Side-chain swaps in a minibinder against a dinitrogenase cofactor biosynthesis domain

The target is a bacterial dinitrogenase iron-molybdenum cofactor biosynthesis domain-containing protein.

Target sequence: MIAVVPVTAEGRTGHSWGKAPRVAVATVSDGAITDWQEHEVRWDVSHDEGTEGSHHARVARFLLDHQVGAVVVDHMGAGMVRMLASMDIRVLQATQDDAHEAVLAAVRAVPA

Starting binder sequence: FDFLEFLLRNMNNFSPETIRELKRRKRRAKREIRRLKRAGSGPRIRRARKFLKHIHHDIDVVLELVAER

Backbone model:
């Protein structure tokens, strides 16, 4: 499973999805993270530079390009939740302050 | 029927005619949203505006994705 989580430079779970400056793309296999790639997506900047549609399209393209199956977040607006559901992308709860642990805990909670 | 899912699935194969029709539907949705805003703020109007905002949003997202490929 490929999951994305907002992340700080210190490896903590970020608390904003729509304005996240940085995210991690994690590959999780057999309860372990097998790949971890961080991206300076700067959605905090792009959120303010265009329309809501252009911002959401930028997020959607990133998720499609990385074949993301789930996002791990503390909070997400209803519009983004609806869009991700239409993309067949799971929205999972971040329950840990450490980003790696948040991804592992969230993916573990997904029924097989 | 999930409108956004349908658009996303087919967007790589949209003809120019389909793109023009989506642009027209987006403009129509925006005009109707404005009309309903002037008409009032009751629960029926709020629900109608919400539906139209979803339509406008979904078309806007897909038109941006198509333009960037």
């Amino acid at each position: 499973m490929i999951a994305v989580v907002p992340v700080t430079a210190e490896g903590r779970t970020g608390h904003s999805w729509g304005k996240a400056p940085r995210v991690a793309v994690a590959t999780v296999s057999d309860g372990a993270i097998t790949d971890w790639q961080e991206h300076e997506v700067r959605w905090d900047v792009s959120h303010d530079e265009g329309t809501e549609g252009s911002h959401h399209a930028r997020v959607a393209r990133f998720l499609l390009d990385h074949q993301v199956g789930a996002v791990v977040v503390d909070h997400m607006g209803a519009g983004m939740v609806r869009m991700l559901a239409s993309m067949d992308i799971r929205v999972l709860q971040a329950t840990q302050d450490d980003a790696h642990e948040a991804v592992l805990a969230a993916v573990r909670a997904v029924p097989a | 029927f999930d409108f956004l899912e349908f658009l996303l699935r087919n967007m790589n194969n949209f003809s120019p005619e389909t793109i023009r029709e989506l642009k027209r539907r987006k403009r129509r949705a925006k005009r109707e949203i404005r009309r309903l805003k002037r008409a009032g703020s009751g629960p029926r109007i709020r629900r109608a505006r919400k539906f139209l905002k979803h339509i406008h949003h979904d078309i806007d997202v897909v038109l941006e994705l198509v333009a960037e490929r």

All structures and outcomes described here are computed predictions, and none has been measured in an experiment.

1. The first round swaps R to Q at position 69 of the binder, and the variant ranks far worse than the starting design. R69, the last residue of the chain, only grazes target R61, yet with glutamine there the binder has no reliable placement on the target. So slight a contact does not explain so large a loss. The starting design remains the parent, the best design so far and the base for the next swap.

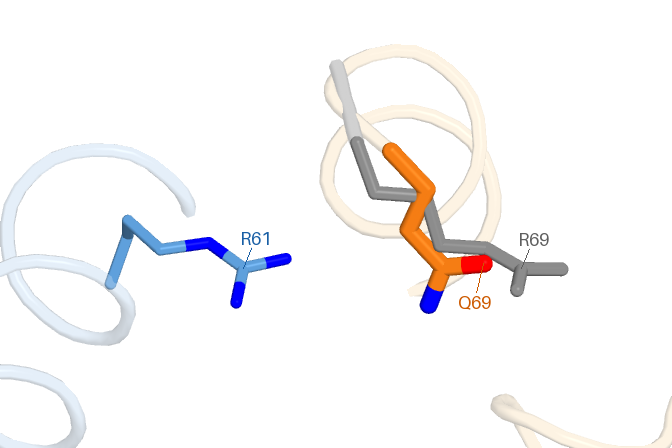
R to Q at position 69 beside target R61, with the old side chain in gray, the new one in orange and the target in blue. Each close-up shows one of several predicted models, with close polar atoms joined by dashes; the description keeps to bonds found in a majority of the models.

2. Swapping H to F at position 54, in the binder's third helix, is predicted to improve binding. Histidine and phenylalanine both rest against target R82, so the partner is unchanged. A phenyl ring can lie favorably along an arginine side chain, but the contacts alone do not establish why it does better here. F54 is carried forward.

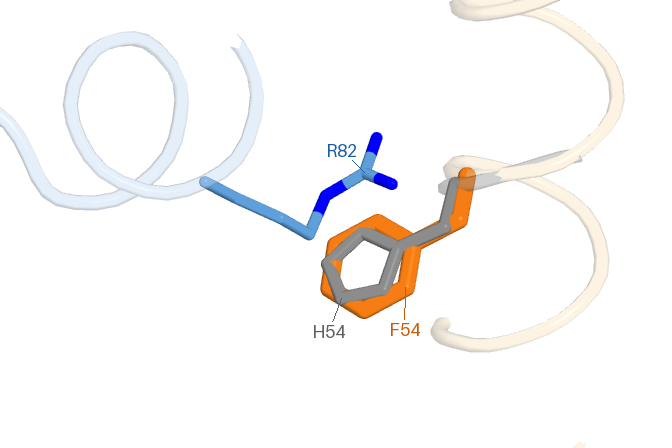
H to F at position 54, shown with target R82.

3. In the first helix, L to V at position 4 is predicted to impair binding severely. The parent's L4 lies against target M83 and S86, whereas the valine variant gives no dependable model of the complex. Valine is also nonpolar, but it is shorter and branches close to the backbone, so it probably cannot reach the surface that leucine covers. L4 stays.

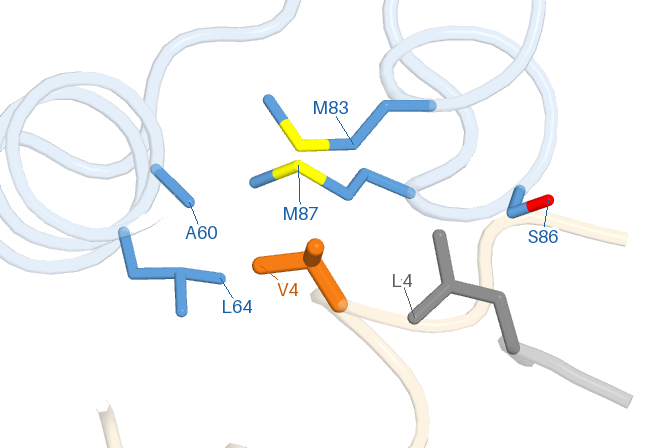
L to V at position 4, with the variant laid onto the parent's pose near target A60, L64, M83, S86 and M87.

4. V to L at position 61 ranks worse than the parent. Binder V61 sits against target G53, A57 and M83, where small target residues let the helices approach closely. Leucine keeps A57 and M83 but touches H56 in place of G53, and the neighboring binder D60 loses its contact with G53 too. The extra bulk may push this stretch of helix off its seat, and the parent keeps valine.

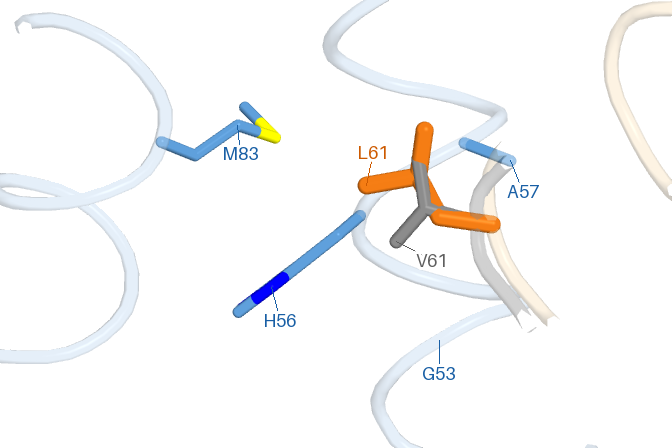
V to L at position 61 among target G53, H56, A57 and M83.

5. The next swap, L to E at position 8, is predicted to be very harmful. L8 extends from the binder's first helix to target M87, and with glutamate the binder can no longer be docked with confidence. The likely reason is that a carboxylate, which wants water or a polar partner, gets little from a methionine side chain. The swap is dropped.

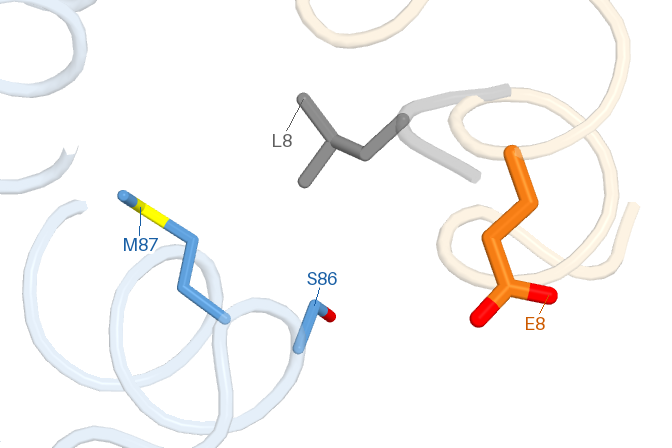
L to E at position 8, with the variant superimposed on the parent's pose beside target S86 and M87.

6. With E to M at position 68, the design ranks better. E68, near the end of the binder's third helix, forms a salt bridge with target R61. Methionine gives up that charge pair and settles against target A57, R58 and R61. Arginine has a long hydrocarbon stem below its charged tip, and a flexible nonpolar side chain plausibly gains more by covering these stems and the nearby alanine. M68 joins the parent.

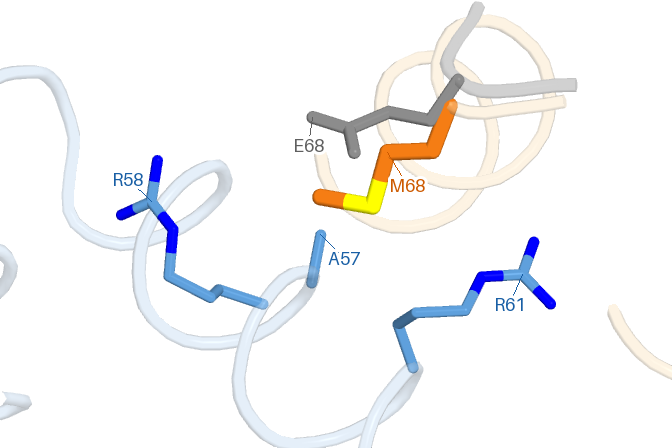
E to M at position 68, shown with target A57, R58 and R61.

7. D to E at position 58 is predicted to impair binding greatly. Binder D58 makes a salt bridge with target R82, and although glutamate carries the same charge, the variant finds no well-defined binding position. The side chains differ by a single methylene, which suggests that the pairing depends on the short reach of aspartate as well as on its charge. D58 is retained.

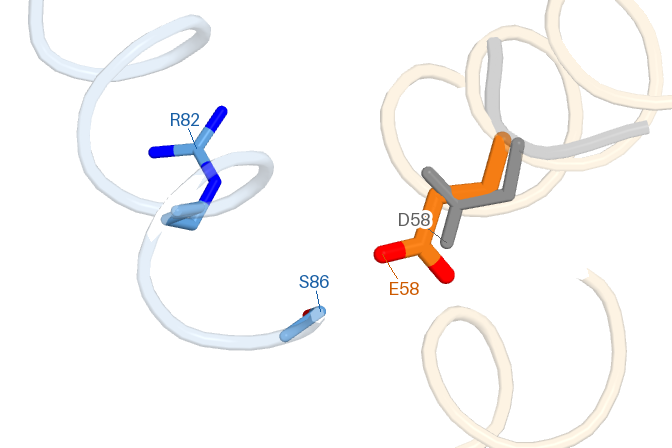
D to E at position 58 near target R82 and S86.

8. This round tries F to N at position 54, which is predicted to be harmless but no improvement. Asparagine leans on target R82 just as phenylalanine does. Since a small polar amide serves about equally well, the advantage of F over H in round 2 is hard to credit to the aromatic ring or to hydrophobicity. The parent keeps F54.

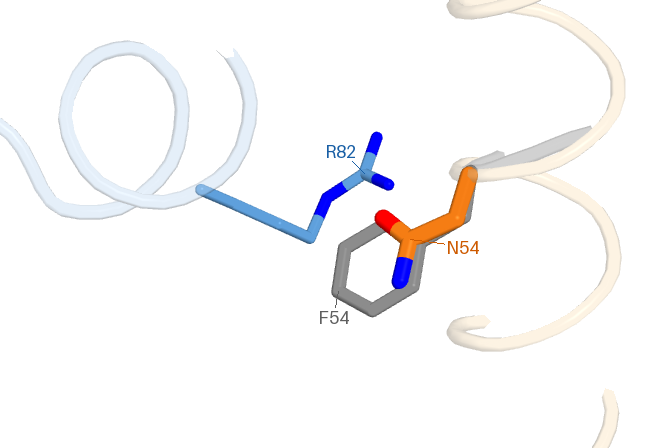
F to N at position 54 next to target R82.

9. Changing H to Y at position 57 is predicted to be harmful. Binder H57 touches target E52 and hydrogen bonds to target H56 and R82. Tyrosine bonds to H56 and lies against it, but lets go of E52 and R82. Further along the helix, binder D60, V61 and E64 lose their contacts with target G53, M83 and A57, respectively. The longer ring seems to disturb the fit of the whole helix, and H57 stays.

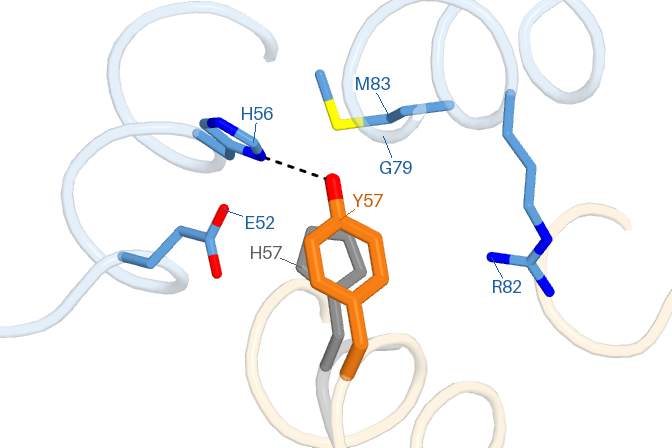
H to Y at position 57, surrounded by target E52, H56, G79, R82 and M83.

10. E to T at position 64 leaves the ranking about where it is. Both side chains sit against target S54 and A57, and the glutamate has no salt bridge to lose. This position appears to supply a modest surface contact that needs neither a negative charge nor a long side chain. The parent continues with E64.

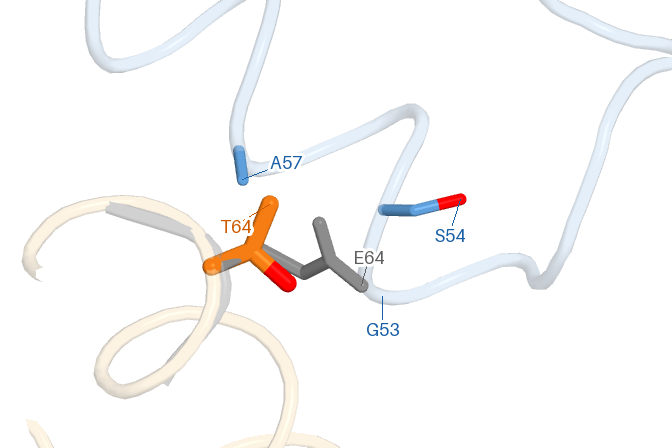
E to T at position 64, shown with target G53, S54 and A57.

11. In the binder's second helix, R to M at position 25 is predicted to be harmless. Neither residue makes a lasting contact with the target, which is consistent with the loss of this charge making no real difference. With nothing gained, R25 remains.

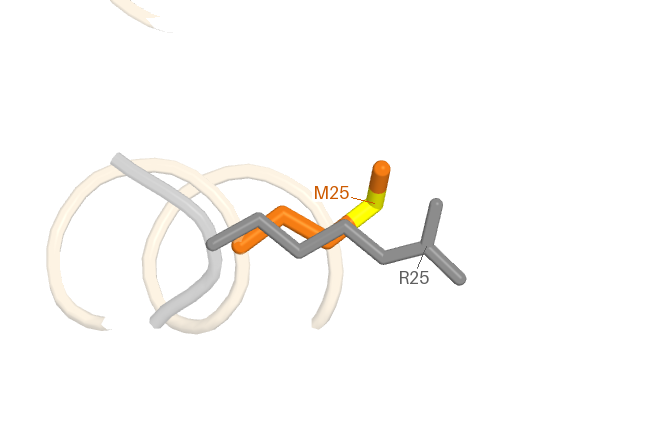
R to M at position 25, with no target residue near enough to be drawn.

12. F to D at position 54 ranks about level with the parent. Aspartate keeps the contact with target R82 and adds a salt bridge to it. Elsewhere, binder D2 comes to rest against target S86, and binder H57 trades target E52 for M83. The new charge pair brings no net benefit, perhaps because R82 already has binder D58 as a partner. F54 stays, though F, N and D all fare alike, and the contacts leave open why histidine trails.

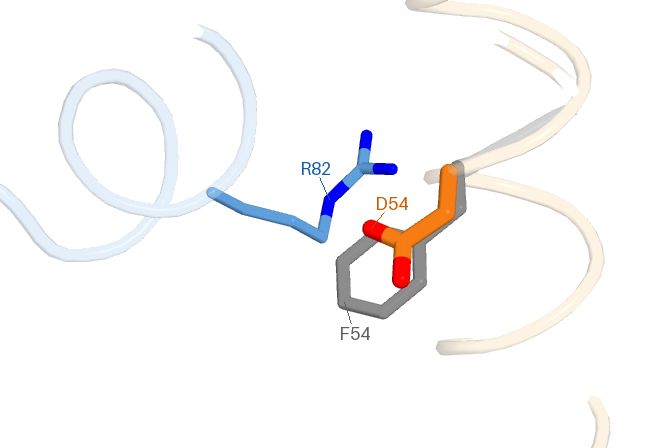
F to D at position 54 alongside target R82.

13. The swap V to S at position 61 ranks far worse. Valine covers target G53, A57 and M83, while the serine variant yields no trustworthy arrangement of the two chains. A small hydroxyl side chain would probably leave this nonpolar patch poorly filled. Taken with the leucine of round 4, this points to a site that wants a compact hydrophobic residue, and V61 is kept.

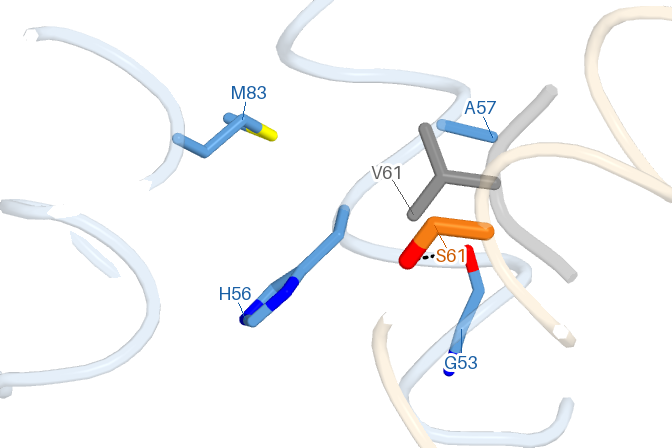
V to S at position 61, facing target G53, H56, A57 and M83.

14. L to G at position 65 is predicted to be severely harmful. Binder L65 nestles against target A57, A60 and R61, and its backbone hydrogen bonds to R61. With glycine, the binder's position on the target becomes uncertain. Glycine removes the side chain altogether and also tends to destabilize helices, and either effect could contribute. The parent is unchanged.

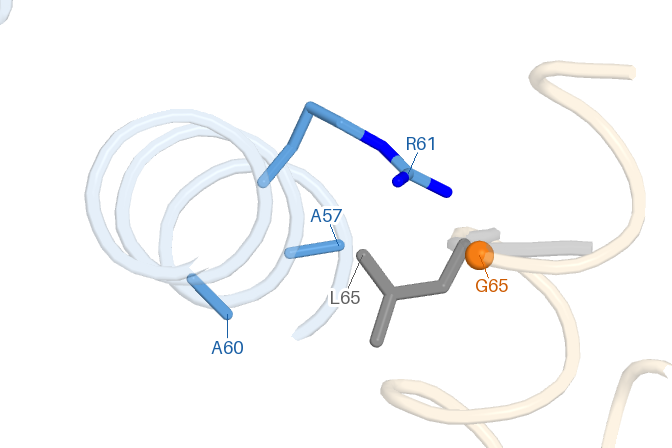
L to G at position 65, with the variant overlaid on the parent's pose near target A57, A60 and R61.

15. Back in the first helix, E to R at position 5 is predicted to be helpful. E5 only brushes target S86. Arginine lies properly against S86, donates a hydrogen bond to the backbone of target A85 and forms a salt bridge with target D88. A long positive side chain probably suits this spot because the target helix ends here, offering free carbonyls with an acidic loop residue just beyond. R5 is carried forward.

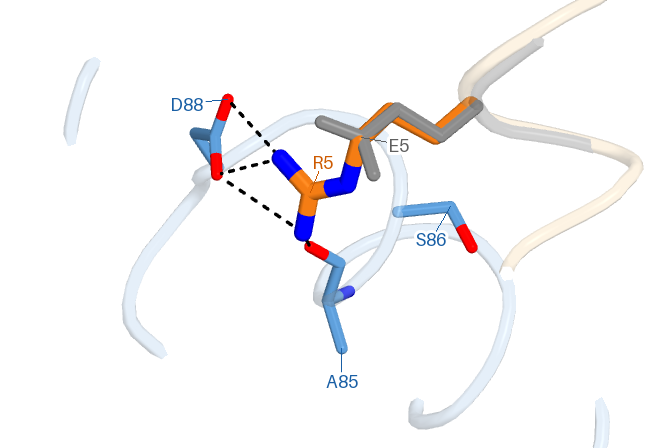
E to R at position 5, shown with target A85, S86 and D88.

16. Against this new parent, L to V at position 65 ranks much worse. Where leucine sits firmly on target A57, A60 and R61, valine makes only glancing contact with these residues and with target L64. The backbone hydrogen bond to R61 is gone, and binder H57 also slips away from target E52. As at position 4, valine seems too short to do the work of leucine, so L65 stays.

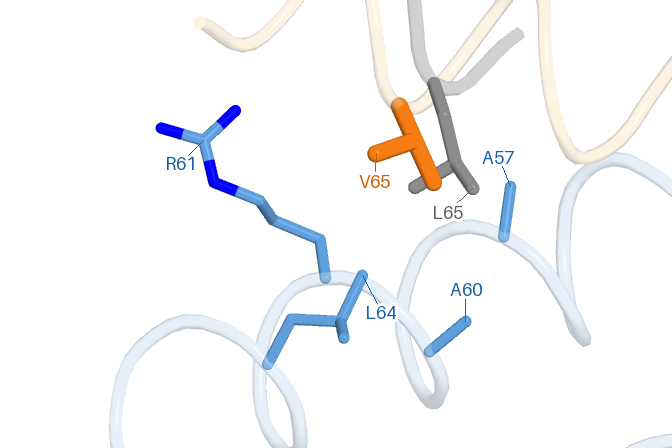
L to V at position 65 near target A57, A60, R61 and L64.

17. L to Y at position 65 is predicted to impair binding sharply. Tyrosine rests on target R61 and L64, abandoning A57 and A60, and the backbone hydrogen bond to R61 is lost. Binder E64 also loses target A57, and a new hydrogen bond from binder D60 to the backbone of target G53 does not compensate. The ring is probably too large for the shallow space over the alanines, which glycine and valine appear too small to fill. Leucine is kept.

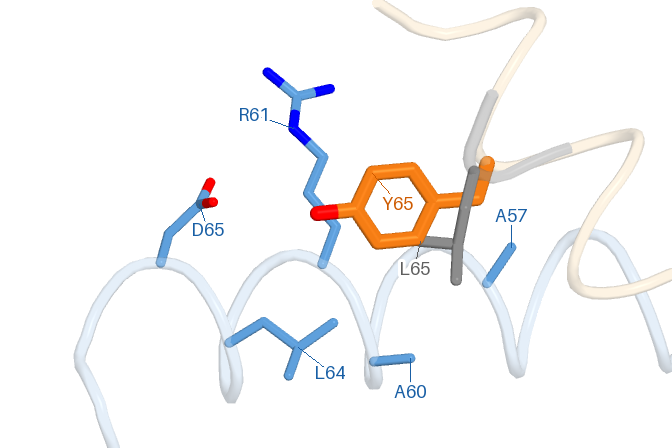
L to Y at position 65 among target A57, A60, R61, L64 and D65.

The best design overall is the parent from round 15, which ranks far better than the start and has a confidently predicted interface. It carries H to F at position 54, E to M at position 68 and E to R at position 5.

Final binder sequence: FDFLRFLLRNMNNFSPETIRELKRRKRRAKREIRRLKRAGSGPRIRRARKFLKFIHHDIDVVLELVAMR

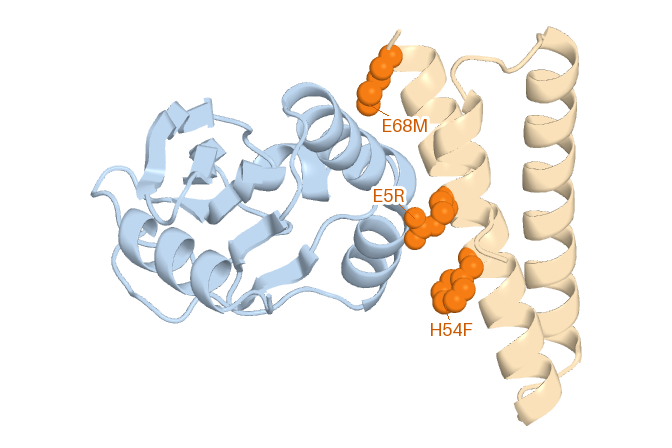
The whole final complex, with the target in pale blue, the binder in pale orange and the side chains that differ from the start as orange spheres.

The predictions favor a binder that meets this target's small residues and methionines with nonpolar side chains of closely matched size. On the third helix, that means valine at 61 against target G53, A57 and M83, leucine at 65 against A57, A60 and R61, and methionine in preference to glutamate at 68, along target R58 and R61. On the first helix, it means leucines at 4 and 8 against target M83 and M87.

Around this core, the favored polar residues are histidine at 57 to hydrogen bond with target H56 and R82, aspartate at 58 to pair with R82, and arginine at 5 to reach target D88 and the A85 backbone. Arginine is also preferred to glutamine at 69, for reasons the contacts do not reveal. There is more freedom at binder position 54 (F, N or D), at 64 (E or T) and at 25, away from the interface. The predictions argue against shortening the leucines at 4 and 65, adding bulk at 57, 61 or 65, putting polar groups at 8 or 61, and lengthening the acid at 58.